Biochemist: The target is the twitching motility protein PilT: MVIVALDTNALMVPVELEIRIFEELELLLPSPEFVIPEPVLQELSSLKHGKGVASRAARVGLDLAKMRCKIIKTENAAADESFLELSYTSQIDYVVTNDLSLRDRLLGTGIPVVGVRGQNTLHIMEP

The starting nanobody, numbered sequentially like the target, is: QVQLVESGGGLVQAGGSLRLSCAASGFTSSILYFGWYRQAPGKEREFVAAIPAPDGSTYYADSVKGRFTISRDNAKNTVYLQMNSLKPEDTAVYYCAVRLKNARVRPRGAHYWGQGTQVTVSS

Computed backbone of the complex, before any changes:
Amino acid sequence: MVIVALDTNALMVPVELEIRIFEELELLLPSPEFVIPEPVLQELSSLKHGKGVASRAARVGLDLAKMRCKIIKTENAAADESFLELSYTSQIDYVVTNDLSLRDRLLGTGIPVVGVRGQNTLHIMEP
Amino acid sequence: QVQLVESGGGLVQAGGSLRLSCAASGFTSSILYFGWYRQAPGKEREFVAAIPAPDGSTYYADSVKGRFTISRDNAKNTVYLQMNSLKPEDTAVYYCAVRLKNARVRPRGAHYWGQGTQVTVSS
Repeated sequence: MVIVALDTNALMVPVELEIRIFEELELLLPSPEFVIPEPVLQELSSLKHGKGVASRAARVGLDLAKMRCKIIKTENAAADESFLELSYTSQIDYVVTNDLSLRDRLLGTGIPVVGVRGQNTLHIMEP
Repeated sequence: QVQLVESGGGLVQAGGSLRLSCAASGFTSSILYFGWYRQAPGKEREFVAAIPAPDGSTYYADSVKGRFTISRDNAKNTVYLQMNSLKPEDTAVYYCAVRLKNARVRPRGAHYWGQGTQVTVSS
């Protein structure tokens, strides 16, 4: 069993890229349990109030977060910093993100990162 | 047979400074980072600071930013925590930790811990 944290954009992938992100993660990783830090939930909540595809993706992502993820409280209110907090406090095994800056920082803490490739597939980047 | 030995703790008045040291030995794989953690009585252990090896940005808990500085002597495998402007709420046992690059152990639980050194800040 591994603990898998998702960033805000990863939760919006099902609408934006038509990917069944949780099902794909279950195929890729051994018995994953999904978590998000509380700042990610707040980001989704603020994004859902706009218009267009991004707003709809945020509303769906928020519903998926509530249905499929455990919400973890963090001291840091910034989403990127909350993932680093979770890594340094040994609460997570993987992070799902396409953010290159966050990815590089997380690899430096010794956790692998899952990204979305072209053709809507997932791949693991090892530290 | 990884060993982490902390030193430099003690009693100091509020506003004072201490420098903690941690010497690491006995490891067989590369160090990813050194970390400092602390535990006050009745509280869970909390993260203080980390320094990646050999390169990378240091990282600090919000409660110590601007007051504490983590540094490392690569030749001696020793990490330091310079603690300035100490407050009574900094009172805790301070633990040195190391995370090794180990593909056979999940990221959670990959830390090795020292025995701790007591820091007491009186008002």

Structural biologist: All structures and changes in binding here are computed, not measured.

Biochemist: Binder Tyr33, in CDR1, packs against target Tyr88 and Thr109. Claim: Tyr33Arg is predicted to bind better than the parent, our best design so far. Agree or disagree?

Structural biologist: Disagree; predicted binding is far worse, with no reliable pose. A flexible, charged chain probably suits the face of the target's aromatic ring poorly.

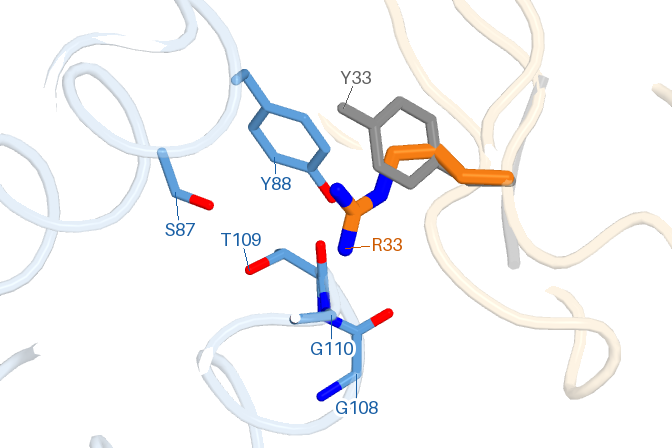
Tyr33Arg on the parent's pose near target Tyr88 and Thr109, with the old side chain gray, the new orange and target residues blue. Throughout, dashed lines are the polar contacts of just the one model drawn; the discussion ignores those that don't recur across predictions.

Biochemist: Tyr33His/Lys101Val/Pro107Ala changes that tyrosine and two CDR3 residues: Lys101 grazes target Pro127, and Pro107 rests on target Ile111. Keep or toss?

Structural biologist: Toss; modelled binding worsens sharply, and the placement is uncertain. Histidine and alanine offer less nonpolar surface, which may matter, but no edit can be singled out.

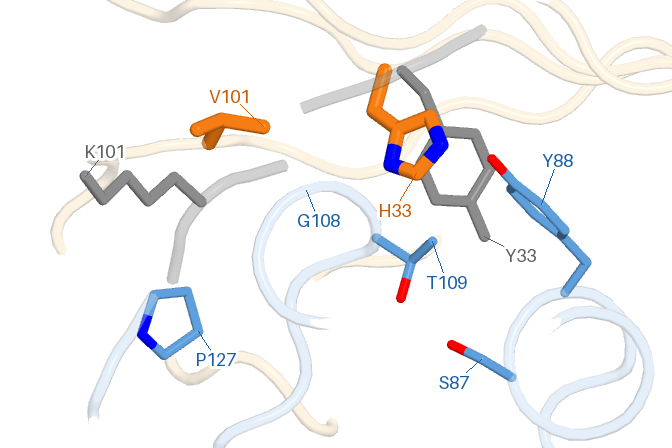
Tyr33His/Lys101Val on the parent's pose near target Tyr88, Thr109 and Pro127.

Biochemist: Ala50Gly/Tyr59His/Pro107Leu alters that proline and CDR2. Binder Ala50 and Tyr59 both touch target Tyr88; Tyr59 also meets target Leu84 and hydrogen-bonds to Asn76 and the Glu81 backbone. How well does this mutant bind?

Structural biologist: Probably less well than the parent, and no dependable pose emerges. The smaller CDR2 residues might leave target Tyr88 less covered, though the binder's Leu107 could also be responsible.

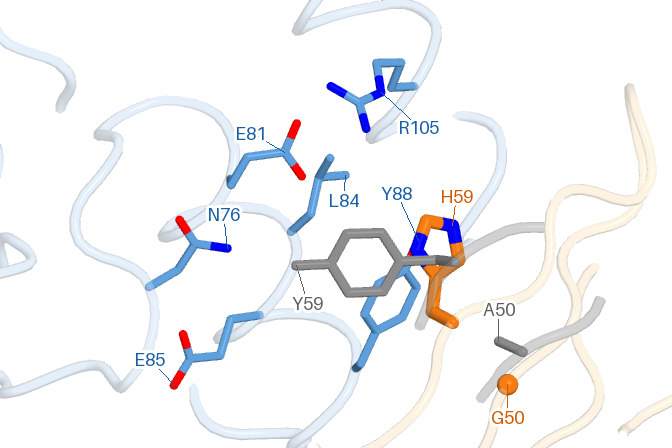
Tyr59His/Ala50Gly near target Asn76, Glu81, Leu84 and Tyr88.

Biochemist: Binder Arg99, in CDR3, hydrogen-bonds to target Ser90 and the Thr109 backbone. Does Arg99Leu still hold on as well?

Structural biologist: No, it is predicted to hold on far less well, with no convincing pose. Leucine's side chain cannot donate hydrogen bonds, so a polar anchor is presumably lost.

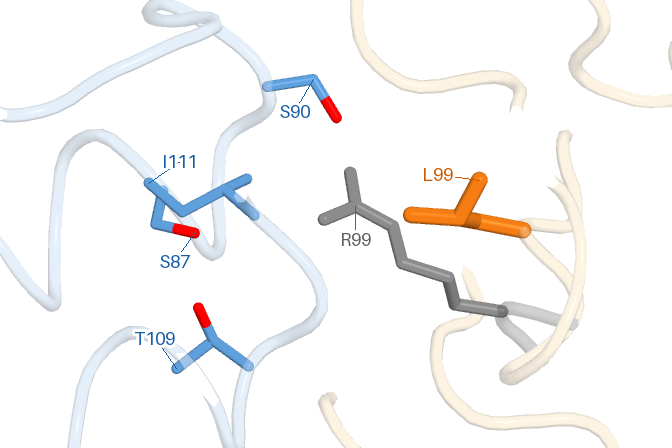
Arg99Leu near target Ser87, Ser90 and Thr109.

Biochemist: Tyr33Leu replaces the binder ring lying against target Tyr88 and Thr109. I claim it binds better. Do you agree?

Structural biologist: I agree, it is predicted to bind better, and it becomes the parent. Leucine keeps the packing on target Tyr88 but gives up Thr109. A compact hydrophobic group may fit there more comfortably than tyrosine, without arginine's charge.

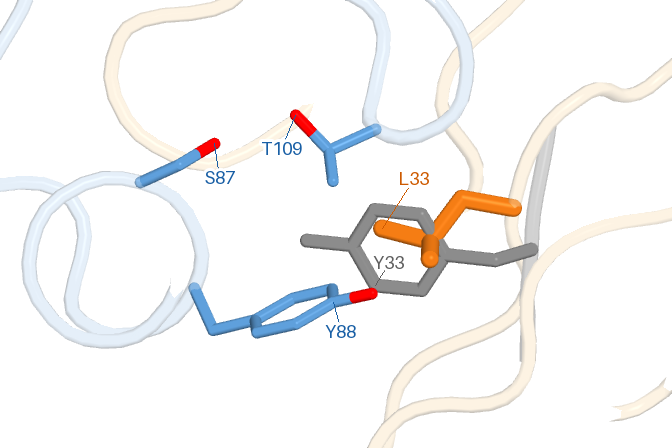
Tyr33Leu near target Ser87, Tyr88 and Thr109.

Biochemist: Now Leu33Ala/Arg99Asn/Lys101Arg. Binder Leu33 touches target Tyr88, Arg99 now hydrogen-bonds to target Ser87 and the Thr109 backbone, and Lys101 skims target Pro127. Worth keeping?

Structural biologist: Toss it; computed binding falls steeply, and the pose is unresolved. Alanine and asparagine may be too short to reach their partners, although the three effects cannot be separated.

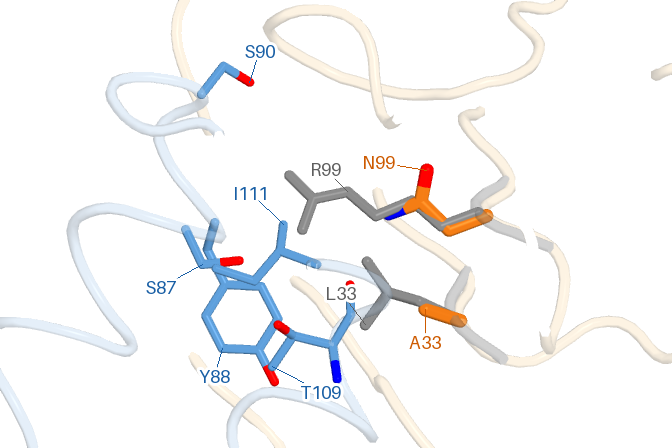
Arg99Asn/Leu33Ala on the parent's pose near target Ser87, Tyr88 and Thr109.

Biochemist: Binder Arg108, in CDR3, only brushes target Ile3, Ser90 and Asp93. After Arg108Tyr, how is binding?

Structural biologist: Probably weaker than before, with no trustworthy pose. Such light contacts explain little, but a positive charge near the target's Asp93 may be useful.

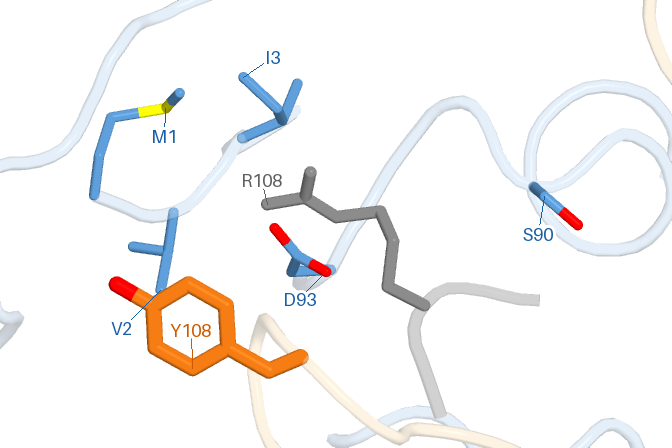
Arg108Tyr on the parent's pose near target Ile3, Ser90 and Asp93.

Biochemist: Its neighbor, binder Gly109, hardly reaches target Ser90. Does Gly109Phe grip as well as the parent?

Structural biologist: No, its predicted grip is weaker. The phenylalanine finds no lasting partner, although binder Arg106 gains a hydrogen bond to the target's Met1 backbone, and binder Pro107 and Arg108 settle against target Asp93 and Ser90. Perhaps the loop prefers glycine's flexibility.

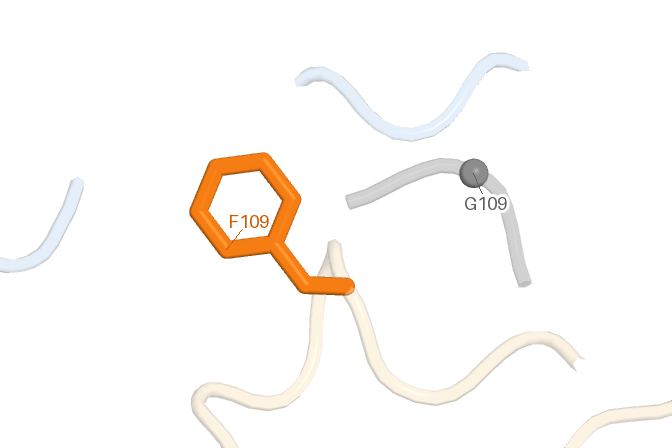
Gly109Phe, with the parent laid onto the mutant's pose and no target residue close enough to draw.

Biochemist: In Pro52Ser/Tyr59Glu/Gly109Ser, binder Pro52 of CDR2 starts out grazing target Tyr88 and Gly108, Tyr59 packs against target Tyr88, and Gly109 skims target Ser90. Claim: this mutant binds better. Agree?

Structural biologist: Disagree; it is expected to bind worse, and the pose shifts. Binder Ser52 hydrogen-bonds to the target's Gly108 backbone, while Ser109 has no steady partner. Binder Glu59 still touches target Tyr88 and forms a salt bridge with target Arg105, but sits near target Glu81. That repulsion, or the lost ring or glycine, may outweigh the gains.

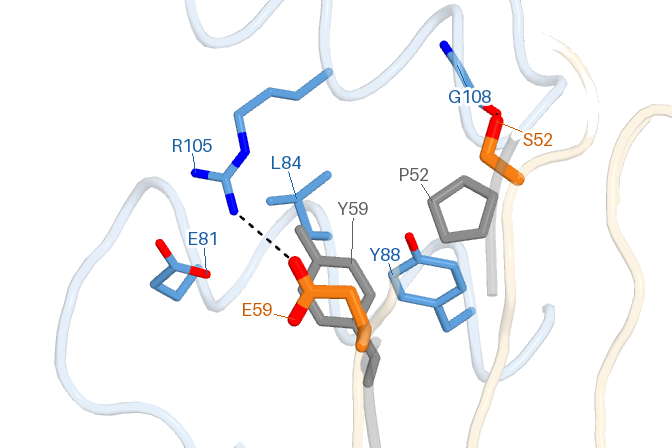
Tyr59Glu/Pro52Ser near target Glu81, Tyr88, Arg105 and Gly108.

Biochemist: Binder Leu32, in CDR1, lightly touches target Leu107, Gly108, Gly110 and Pro127. Leu32Pro: keep or toss?

Structural biologist: Toss; predicted binding is much worse, and the model finds no firm placement. Proline restricts the backbone and may distort the loop beside binder Leu33.

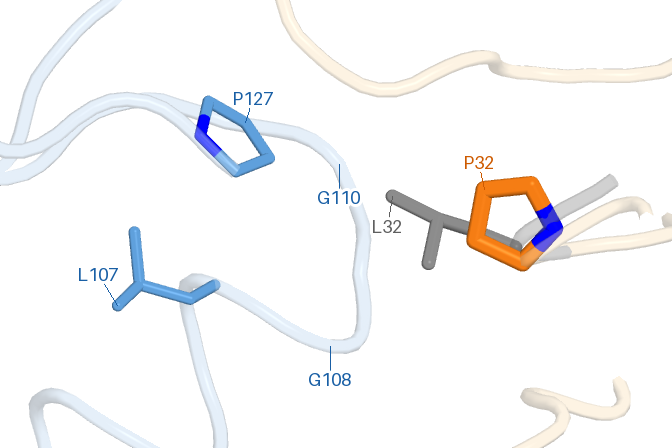
Leu32Pro on the parent's pose near target Leu107, Gly108, Gly110 and Pro127.

Biochemist: Ala50Lys/Arg99Gly/Arg108Ser changes binder Ala50, against target Tyr88; Arg99, bonded to target Ser87 and Thr109; and Arg108, brushing target Ile3, Ser90 and Asp93. How well does it bind?

Structural biologist: Probably far less well, with no credible pose. Both arginines are gone, and lysine may crowd target Tyr88; any of these could contribute.

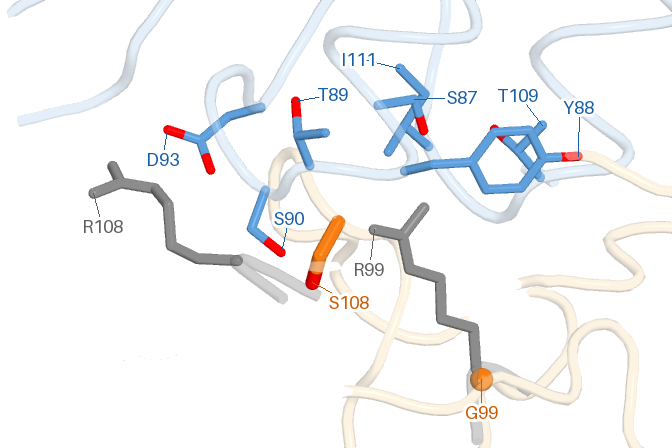
Arg99Gly/Arg108Ser on the parent's pose near target Ser87, Asp93 and Thr109.

Biochemist: Arg99Pro alone replaces the binder side chain bonded to target Ser87 and the Thr109 backbone. Does it hold on as well?

Structural biologist: No, modelled binding is far weaker and the pose uncertain. Like leucine, asparagine and glycine, proline lacks arginine's combination of reach and hydrogen-bond donors, which this site seems to need.

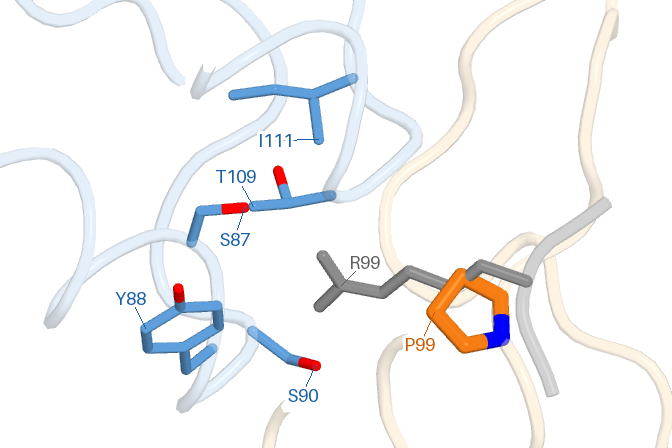
Arg99Pro near target Ser87, Ser90 and Thr109.

Biochemist: Leu32Arg puts a charge where the binder's leucine grazes target Leu107, Gly108, Gly110 and Pro127. Suppose I claim it binds better?

Structural biologist: I disagree; it is predicted to bind much worse, without a reliable pose. Those target residues offer no acidic side chain, so the charge probably goes uncompensated.

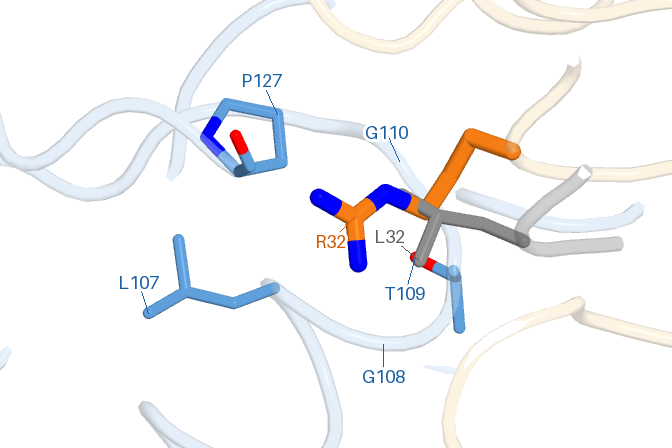
Leu32Arg near target Leu107, Gly108, Gly110 and Pro127.

Biochemist: Leu32Ile moves the branch point of that same lightly touching binder side chain. Keep or toss?

Structural biologist: Keep; predicted binding improves, making this the parent. Isoleucine packs against target Thr109. In CDR3, binder Arg104 now lies against target Pro112 and Pro127, and binder Val105 forms a backbone-to-backbone hydrogen bond with target Gly110. Isoleucine's shape may help both loops settle, without proline's constraint or arginine's charge.

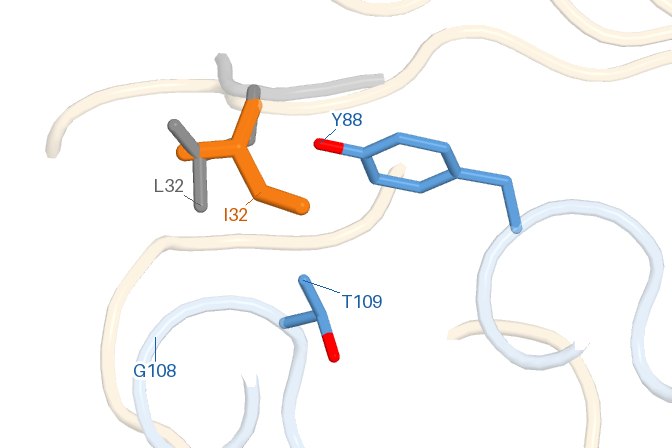
Leu32Ile near target Tyr88, Gly108 and Thr109, with the earlier binder laid onto the mutant's pose.

Biochemist: Thr28Ile/Phe34Tyr/Arg106Leu changes two binder residues in CDR1 and one in CDR3, none in steady contact with the target. How does binding fare?

Structural biologist: It is probably better than before, and this mutant becomes the parent. The new residues make no steady target contacts either, so contacts do not explain the gain, and no single edit gets credit.

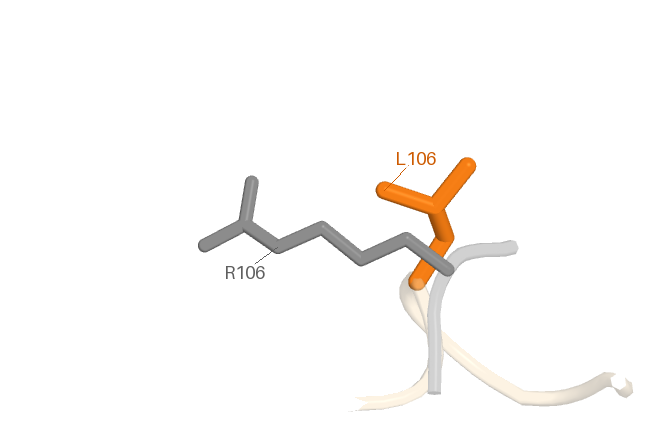
Arg106Leu, with no target residue close enough to draw.

Biochemist: Binder Arg108 now packs against target Ser90, Gln91 and Asp93, with a salt bridge and a backbone hydrogen bond to Asp93. Does Arg108Trp hold on as well?

Structural biologist: No, it is expected to hold on less well. Tryptophan merely grazes target Ser90, and binder Arg99 loses its hydrogen bond to that serine. As with tyrosine, a neutral ring apparently cannot replace the charge facing target Asp93.

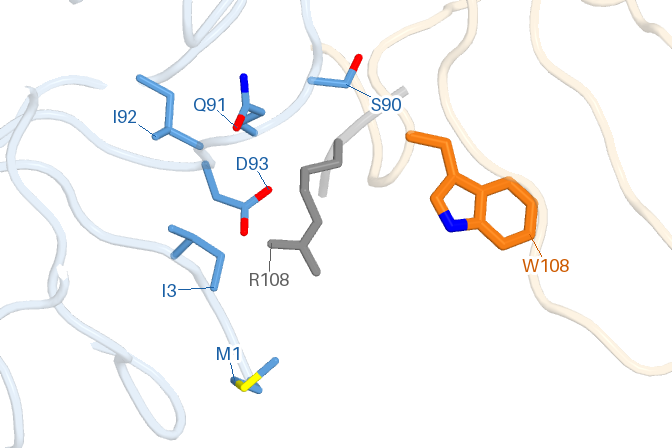
Arg108Trp near target Ser90, Gln91 and Asp93.

Biochemist: Which design comes out best overall?

Structural biologist: The one carrying Thr28Ile/Leu32Ile/Tyr33Leu/Phe34Tyr/Arg106Leu. It is predicted to bind far better than the start, with moderate confidence in its interface: QVQLVESGGGLVQAGGSLRLSCAASGFISSIILYGWYRQAPGKEREFVAAIPAPDGSTYYADSVKGRFTISRDNAKNTVYLQMNSLKPEDTAVYYCAVRLKNARVLPRGAHYWGQGTQVTVSS

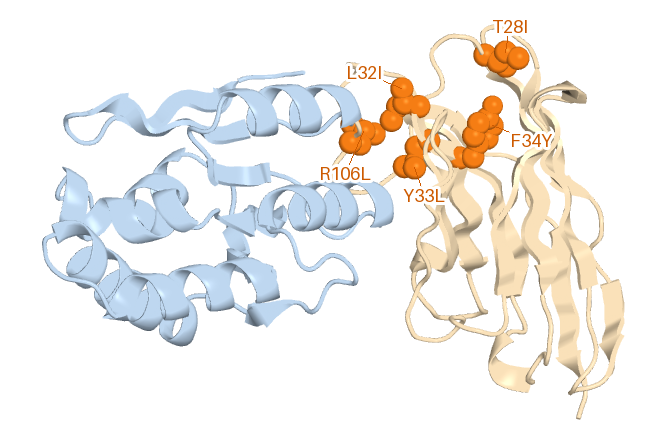
The final complex, with the target pale blue, the binder pale orange and side chains differing from the start as orange spheres.

Biochemist: What does this target want from a binder?

Structural biologist: The predictions favor hydrophobic cover for target Tyr88, supplied by binder Leu33, Pro52 and Tyr59, with isoleucine at binder position 32. They favor binder Arg99 for hydrogen bonds to target Ser87, Ser90 and the Thr109 backbone, and binder Arg108 opposite target Asp93.

The final model also has salt bridges from binder Arg104 and Lys65 to target Glu126 and Glu75, and backbone bonds from binder Asn102 and Val105 to target Gly108 and Gly110, though no edit tests these.

In the binder, the predictions argue against arginine at 32 or 33, proline at 32, replacing Arg99, aromatic rings at 108 and phenylalanine at 109.